# Editing a minibinder against a Legionella hydrogenase expression/formation protein

The target was a hydrogenase expression/formation protein from Legionella.

Target sequence: MIELLILGIGSPFGDDRLGWEVVQGLQQKKTLQVYSAEQLQFMSCDRPGLNLLDLMQQAKTVFLIDAVRTGAKVGSLLYLENEEIKTINSIQTTHEFGLANTIEMGKTLHLLPKNLVLYGIEVNELKFQFEVTEPIRAAIHALIIRIERDISIYLRPS

Starting minibinder: MRERSRRILRWLILMERYPEEGRDPEELVEIMRRQDLSPDFLEEMKEILEKFGLDEFAEIIERVQ

The predicted pose of the binder on its target:
């Protein structure tokens, strides 16, 4: 079982890439490359839906990275643990189940990891086929620094 | 309990994927009938689906029975 899984949720379009961009940045950090595969793994997922719950089964702790819409200023960072995550809306359509519902389903099925943390970046409505916007790029950089520190604290030798 | 929950999850994942892949959810009725799932397992799946507002899939469970 993996100690800590860093899981970037997203898609290839615009600001919805942010979860993947954060994971890619973390994978370049030499300070994180000292950990074994049992201690730390990274994964990027293309809107996994309920399959997210299956992916999380392999780890004791999961750090999720995703775009969120909570009404906060675009580019704002959000940190939520476990039950707090149910208050988050991701991108909503009539055909999308959403991250909050997925986590609540996992709680109902008793399939959540022991610890679950969401690192969110506040986004606006996604616009079709444009690059990551400047406020989101700045937020990605800030979040990489935060998560690198949090990983080091979590995996600190006991 | 954990194995039962994983079995339920695998069916829910399949139900989620069928419309996304353009497949007919009615195919799930026949597939599930072939698995000879117990009535209490099917009822638990239906209750979960209804809790999350997935009524179209809950109706699929009814037709399996």
């Amino acid at each position: 079982m993996i100690e800590l899984l860093i899981l970037g949720i997203g898609s290839p379009f615009g600001d919805d890439r942010l979860g993947w961009e954060v994971v890619q940045g973390l994978q370049q950090k030499k300070t994180l490359q000292v950990y074994s595969a049992e201690q730390l793994q990274f994964m990027s997922c293309d809107r996994p839906g309920l399959n997210l719950l299956d992916l999380m089964q392999q780890a004791k702790t999961v750090f999720l990275i995703d775009a969120v819409r909570t009404g906060a200023k675009v580019g704002s960072l959000l940190y939520l643990e476990n039950e707090e995550i149910k208050t988050i809306n991701s991108i909503q359509t009539t055909h999308e189940f959403g991250l909050a519902n997925t986590i609540e389903m996992g709680k109902t099925l008793h399939l959540l990891p022991k610890n679950l943390v969401l690192y969110g970046i506040e986004v606006n409505e996604l616009k079709f086929q444009f690059e990551v916007t400047e406020p989101i790029r700045a937020a990605i950089h800030a979040l990489i620094i935060r998560i690198e520190r949090d990983i080091s604290i979590y995996l600190r030798p006991s | 309990m954990r194995e039962r929950s994983r079995r339920i999850l695998r069916w829910l994942i399949l139900m989620e994927r069928y419309p996304e892949e353009g497949r007919d959810p009615e195919e799930l009725v026949e597939i599930m009938r072939r698995q000879d799932l117990s009535p209490d397992f099917l009822e638990e799946m239906k209750e979960i689906l209804e809790k999350f507002g997935l009524d179209e899939f809950a109706e699929i469970i009814e037709r399996v029975q």

All structures and binding effects were computed, not measured.

## Round 1: p.Ile8Val, p.Lys51Asn and p.Leu54Ile

With these three edits, the binder was predicted to bind far worse than the starting design, which remained the current lead. Val8, in its first helix, still packed against target Leu109, and Ile54, in a loop, still met target Phe97. The shorter Asn51, in the third helix, lost lysine's hydrogen bond to target Thr108. No single edit could be blamed.

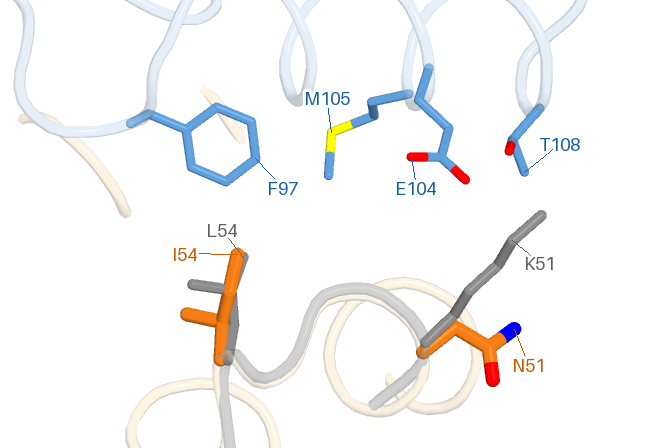
Binder edits p.Leu54Ile and p.Lys51Asn near target Phe97 and Thr108, with old side chains gray, new ones orange and target residues blue. The close-ups each come from a single predicted structure, whose polar contacts are dashed; the discussion ignores those that don't recur across predictions.

## Round 2: p.Glu16Ser, p.Arg17Tyr and p.Lys51Asn

This combination was far inferior by the score. In the binder's first helix, Glu16 had rested against target Gly49 and Leu50 and hydrogen-bonded to the Leu50 backbone, while Arg17 had grazed target Asn51. None of the three replacements held a steady contact. Serine was probably too short to do glutamate's job, although its effect was not isolated.

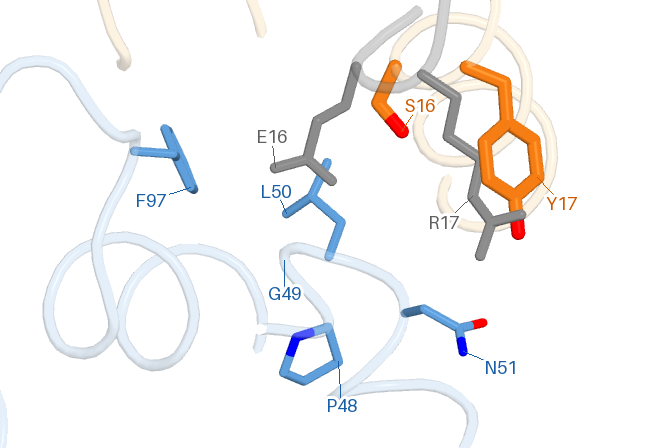
Edits p.Glu16Ser and p.Arg17Tyr near target Gly49, Leu50 and Asn51.

## Round 3: p.Arg2Leu, p.Ile13Asp and p.Lys51Arg

Predicted binding was much worse with this trio. Leucine could not reproduce the hydrogen bond from binder Arg2 to target Gln57. Binder Ile13 had packed against target Leu50 and Asn51, which the charged Asp13 only brushed. The new Arg51 kept the bond to target Thr108 and added a salt bridge to target Glu104, but any benefit was apparently outweighed.

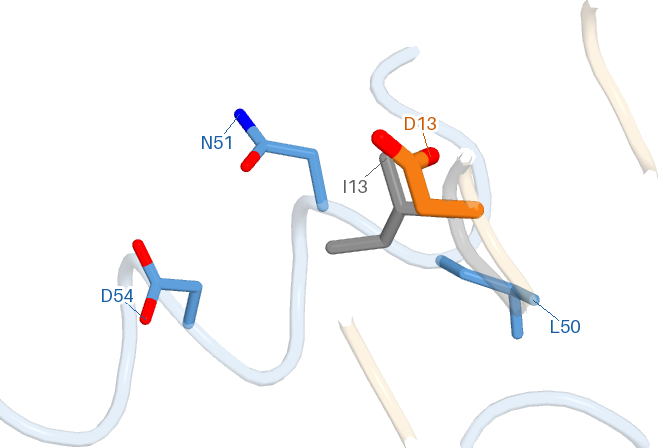
Edit p.Ile13Asp near target Leu50, Asn51 and Asp54.

## Round 4: p.Lys51His

Histidine at binder position 51 left the score about level, and the current lead was retained. The hydrogen bond to target Thr108 disappeared, with no steady contact in its place. That bond therefore seemed dispensable, and its loss alone was an unlikely explanation for rounds 1 and 2.

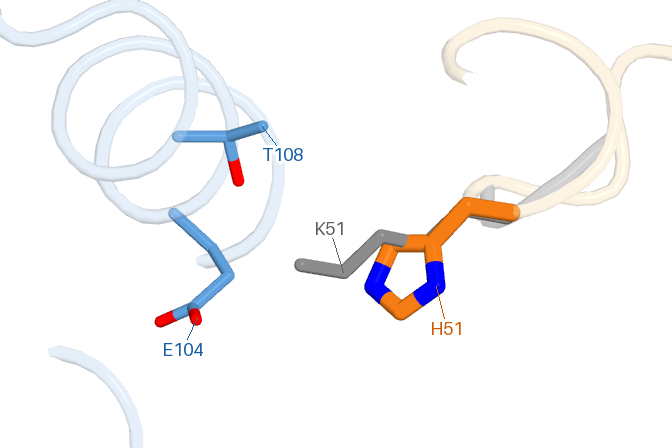
Edit p.Lys51His near target Glu104 and Thr108.

## Round 5: p.Ile48Arg

The arginine variant was predicted to bind far worse. Ile48, in the binder's third helix, had packed against target Met105. Arg48 instead hydrogen-bonded to target Thr108, including its backbone, and leaned on Leu109. Elsewhere, binder Arg10 gained a salt bridge to target Asp54, and binder Lys51 lost its hydrogen bond. The new polar contacts seemed a poor exchange for nonpolar cover over the methionine.

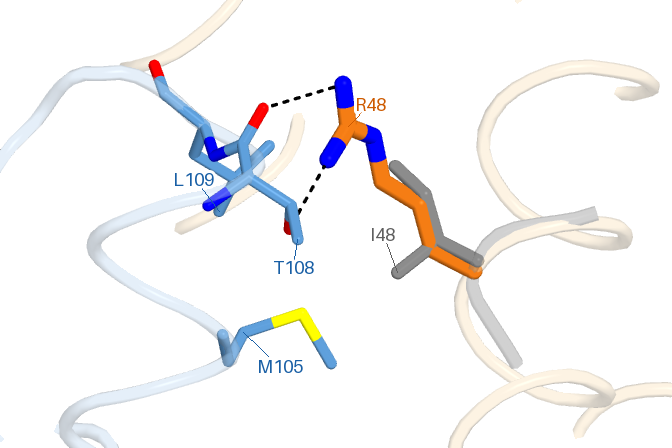
Edit p.Ile48Arg near target Met105, Thr108 and Leu109.

## Round 6: p.Phe52Met

Methionine at binder position 52 was inferior by the score. The phenylalanine, in the third helix, had spanned target Phe97, Glu104, Met105 and Thr108, whereas Met52 reached only Glu104 and Met105. A flexible chain probably covered this surface less well than a flat ring. Again, binder Arg10 gained its salt bridge and Lys51 lost its hydrogen bond.

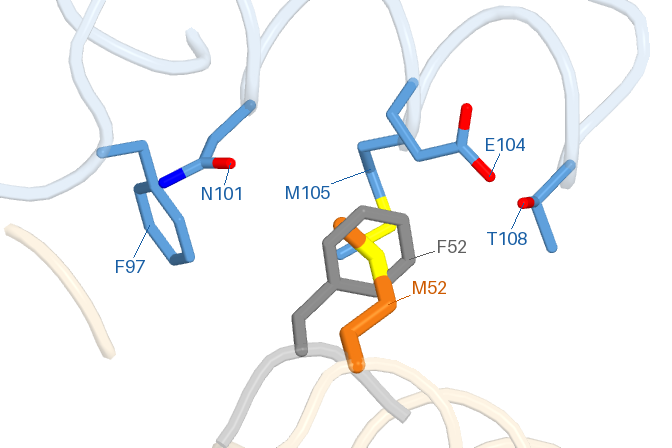
Edit p.Phe52Met near target Phe97, Glu104, Met105 and Thr108.

## Round 7: p.Ile8Leu, p.Ile13Leu and p.Leu54Phe

Together, these edits were predicted to make the design bind much worse. Each position kept its target partners: Leu109 for position 8, Leu50 and Asn51 for position 13, and Phe97 for position 54. Binder Ser5 stopped packing against target Leu109, but the contacts did not explain so large a drop. Preserving hydrophobic character had not been enough.

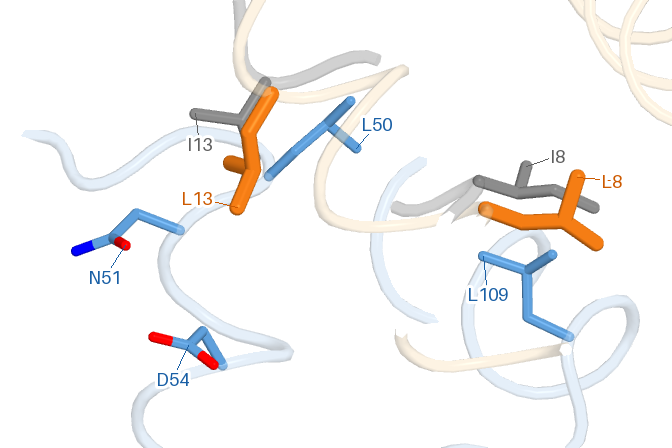
Edits p.Ile13Leu and p.Ile8Leu near target Leu50, Asn51 and Leu109.

## Round 8: p.Arg2Trp, p.Leu9Ser and p.Ile48Phe

The resulting design was far inferior by the score, and it could not be placed reliably on the target. Binder Leu9 had nestled among target Leu53, Asp54, Leu109 and Leu111, a largely nonpolar site that a small, polar serine would fill poorly. The other edits put bulky rings where the binder had met target Gln57 and Met105, so any of the three could have contributed.

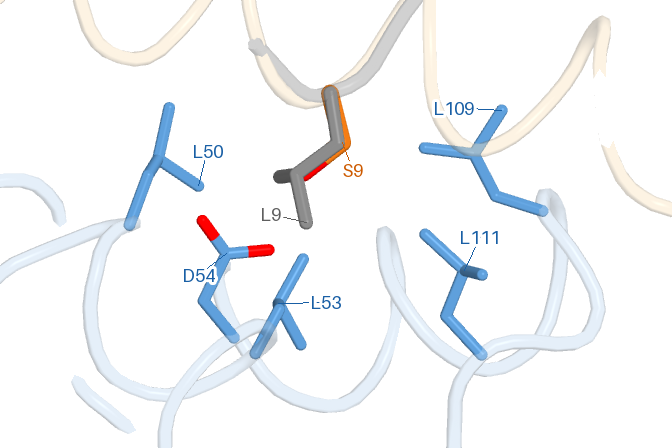
Edit p.Leu9Ser near target Leu53, Asp54, Leu109 and Leu111.

## Round 9: p.Phe52Trp

With tryptophan at position 52, the binder was expected to bind far worse. The larger ring still touched target Phe97, Glu104 and Met105, but both its packing against target Thr108 and the hydrogen bond from binder Lys51 were lost. Together with the methionine result, this suggested a site suited to phenylalanine's particular size and shape.

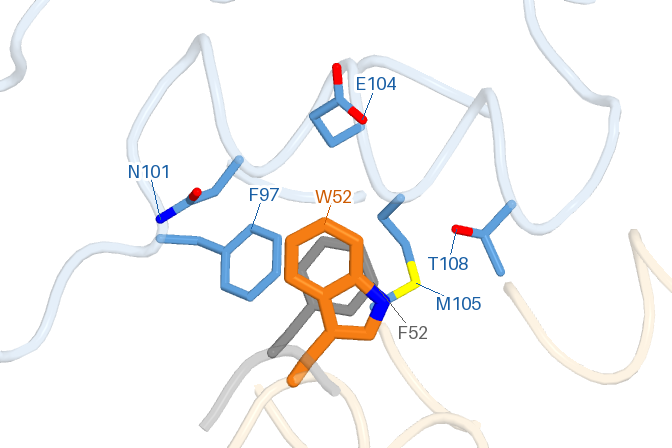
Edit p.Phe52Trp near target Phe97, Glu104, Met105 and Thr108.

## Round 10: p.Ile13His

This single edit proved greatly inferior by the score. Binder His13 retained contact with target Asn51 but lost Leu50, and binder Phe52 no longer packed against target Thr108. A polar ring was probably a poor partner for the leucine, and the distant loss suggested a shift in how the binder sat.

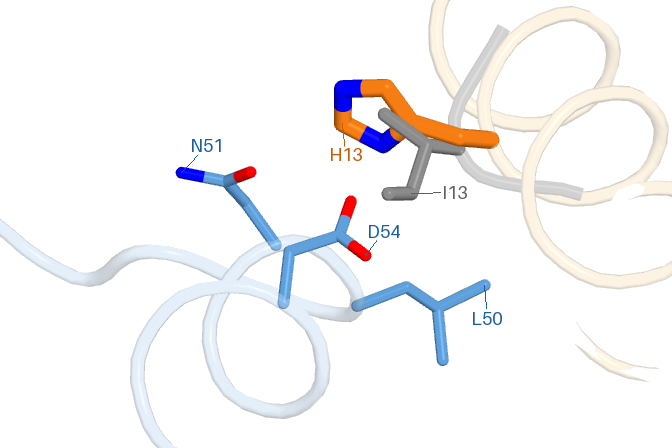
Edit p.Ile13His near target Leu50 and Asn51.

## Round 11: p.Leu12Val

Shortening binder Leu12 to valine gave a design predicted to bind far worse. Both residues packed against target Met105 from the first helix, but with valine, binder Glu16 lost its hydrogen bond to the target Leu50 backbone. Valine's shorter reach and weaker preference for helices may have altered the fit one turn away.

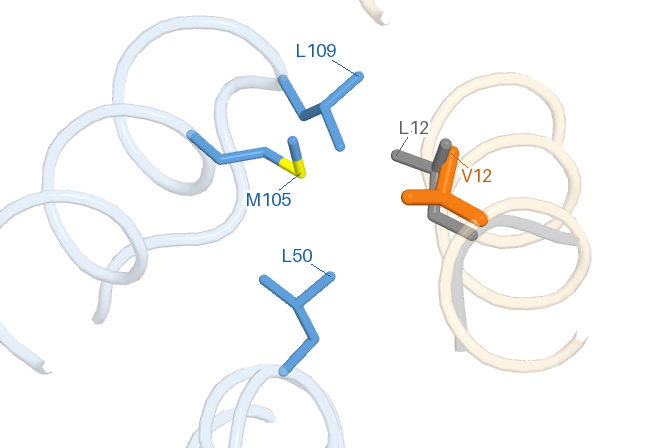
Edit p.Leu12Val near target Leu50, Met105 and Leu109.

## Round 12: p.Arg6Tyr, p.Glu16Thr and p.Phe52Val

By the score, this set was far inferior. Binder Arg6 had only skimmed target Gln57 and Leu111, while Tyr6 packed against both and hydrogen-bonded to Gln57. However, Thr16 kept just a faint touch on target Leu50, and Val52 lost target Phe97 and Thr108. Binder Ile48 picked up Thr108, and binder Leu9 lost target Leu109. The smaller residues at 16 and 52 plausibly cost more than tyrosine supplied.

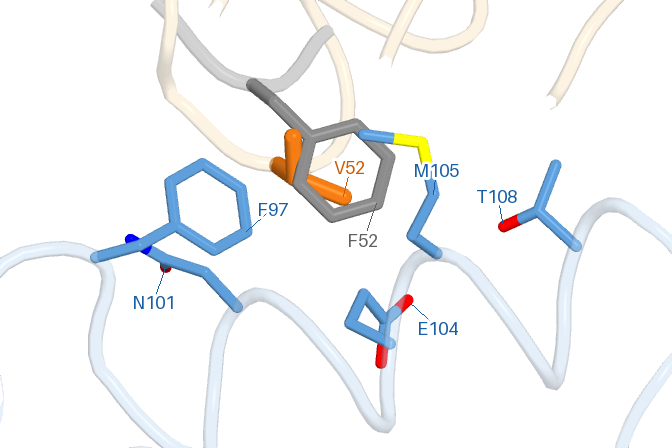
Edit p.Phe52Val near target Phe97, Glu104, Met105 and Thr108.

## Round 13: p.Arg6Leu

The leucine variant was predicted to bind better and became the current lead. From the binder's first helix, Leu6 packed against target Gln57 and Leu111, where arginine had made only glancing contact. Its nonpolar side chain probably extended the hydrophobic patch around binder Leu9. Binder Arg10 also formed the salt bridge to target Asp54, although that bridge had appeared in inferior designs too.

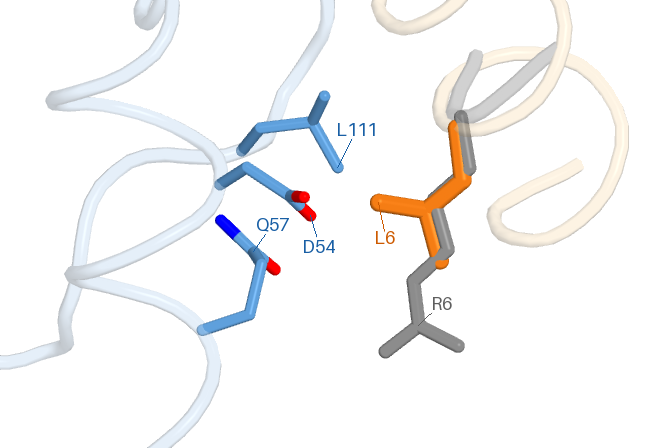
Edit p.Arg6Leu near target Asp54, Gln57 and Leu111.

## Round 14: p.Leu6Tyr, p.Ile13His and p.Phe52Tyr

These edits were predicted to leave the design binding far worse than the current lead, with no dependable model of the complex. Histidine at binder position 13 had already been costly alone. The tyrosines replaced binder residues that packed near target Leu111 and Phe97, adding bulk and polar hydroxyl groups, but their separate effects remained unknown.

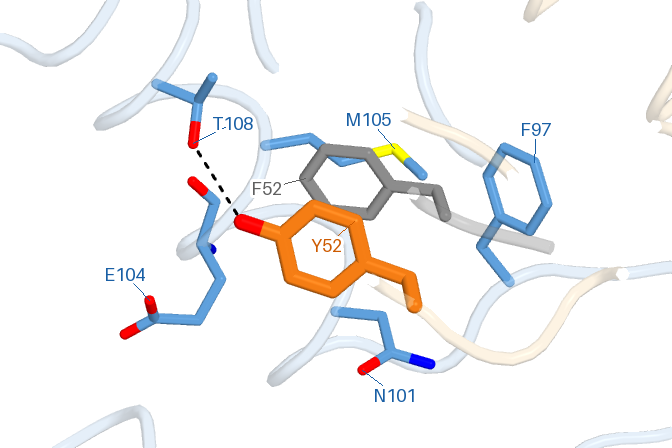
Edit p.Phe52Tyr near target Phe97, Glu104, Met105 and Thr108.

## Round 15: p.Ser5Arg, p.Leu12Phe and p.Glu44Asp

This combination was superior by the score, and all three edits joined p.Arg6Leu in the current lead. Binder Arg5 preserved serine's hydrogen bond to the target Leu109 backbone and its packing against Leu109 and Leu111, while also reaching target His110. Phe12 presented a broader face to target Met105, though binder Ile8 loosened its contact with Leu109. Position 44, in the third helix, had no steady contact before or after. Greater coverage from positions 5 and 12 was a plausible explanation, but neither edit was tested alone.

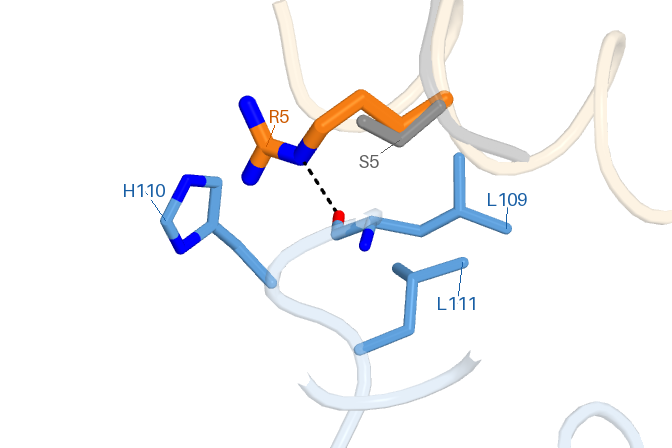
Edit p.Ser5Arg near target Leu109, His110 and Leu111.

## Round 16: p.Ile8Thr, p.Leu9Pro and p.Glu16Tyr

Modelled binding was far worse with these substitutions, and the binder's placement was uncertain. Binder Ile8 had been only marginally in contact, but Leu9 and Glu16 had been well engaged. Proline lacks a backbone amide hydrogen, so it may have distorted the first helix while removing leucine's packing. Tyrosine also replaced the glutamate that had bonded to the target Leu50 backbone.

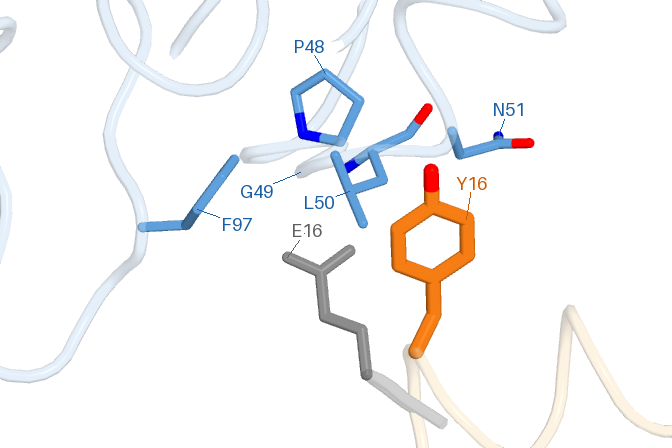
Edit p.Glu16Tyr near target Gly49 and Leu50, with the variant laid onto the earlier design's pose.

## Round 17: p.Ile13Val, p.Glu20Asn and p.Phe57Met

The design was predicted to bind about as well as the current lead, and the edits were not kept. Binder Val13 maintained the packing against target Leu50 and Asn51, perhaps because valine shares isoleucine's nonpolar, beta-branched shape. Binder positions 20 and 57, in the first and fourth helices, had no steady target contact in either form.

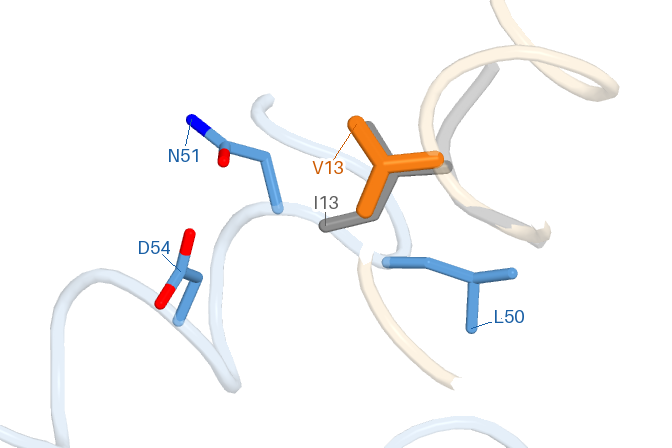
Edit p.Ile13Val near target Leu50 and Asn51.

## Round 18: p.Val64Ala

Alanine at binder position 64 made little difference to the score, so the current lead stood. Neither residue made steady contact with the target from this position in the fourth helix, which probably explained the tolerance.

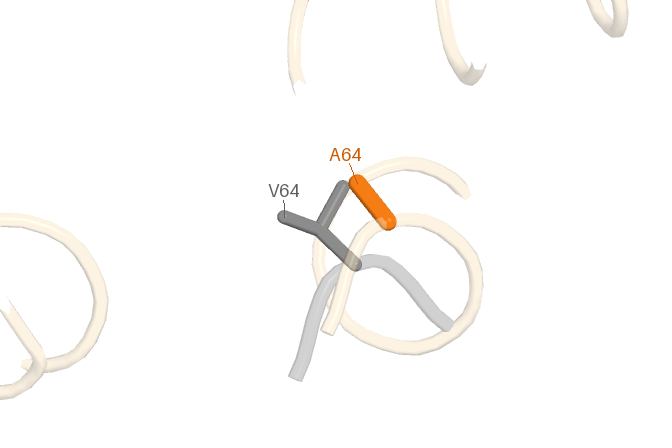
Edit p.Val64Ala, with no target residue close enough to be drawn.

## The final design and what the target wants

The best design came from round 15 and carried p.Ser5Arg, p.Arg6Leu, p.Leu12Phe and p.Glu44Asp. It was predicted to bind better than the start, with a confidently modelled interface.

Final sequence: MRERRLRILRWFILMERYPEEGRDPEELVEIMRRQDLSPDFLEDMKEILEKFGLDEFAEIIERVQ

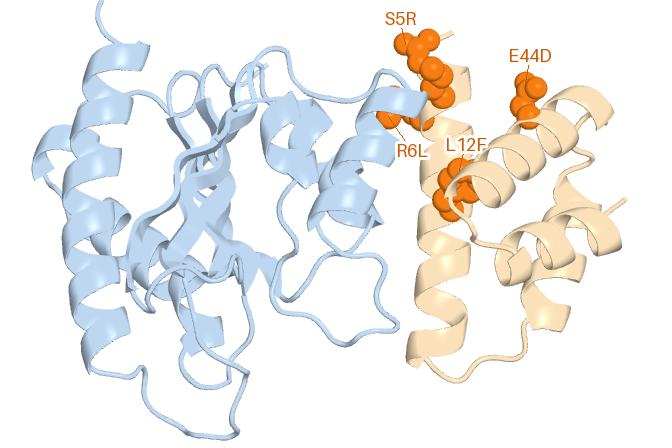
The final complex, with the target pale blue, the binder pale orange and side chains that differ from the start as orange spheres.

The predictions favored a nonpolar face on the binder's first helix. Leucines at 6 and 9 covered the region around target Leu111, leucine or phenylalanine at 12 met target Met105, and isoleucine or valine at 13 met target Leu50. From the third helix, binder Ile48 added cover over Met105, while Phe52 spanned target Phe97 to Thr108, beside binder Leu54 on Phe97.

Polar contacts bordered this face: binder Arg2 with target Gln57, Arg5 with the target Leu109 backbone, Arg10 with target Asp54, and Glu16 with the target Leu50 backbone. Their individual worth was not isolated, and the bond from binder Lys51 to target Thr108 appeared optional.

The clearest binder changes to avoid were valine at 12, histidine at 13, arginine at 48, and methionine or tryptophan at 52. Replacing Leu9 or Glu16 also accompanied large predicted losses, though always alongside other edits. Overall, the predictions favored closely fitted hydrophobic side chains over extra polar bonds gained at their expense.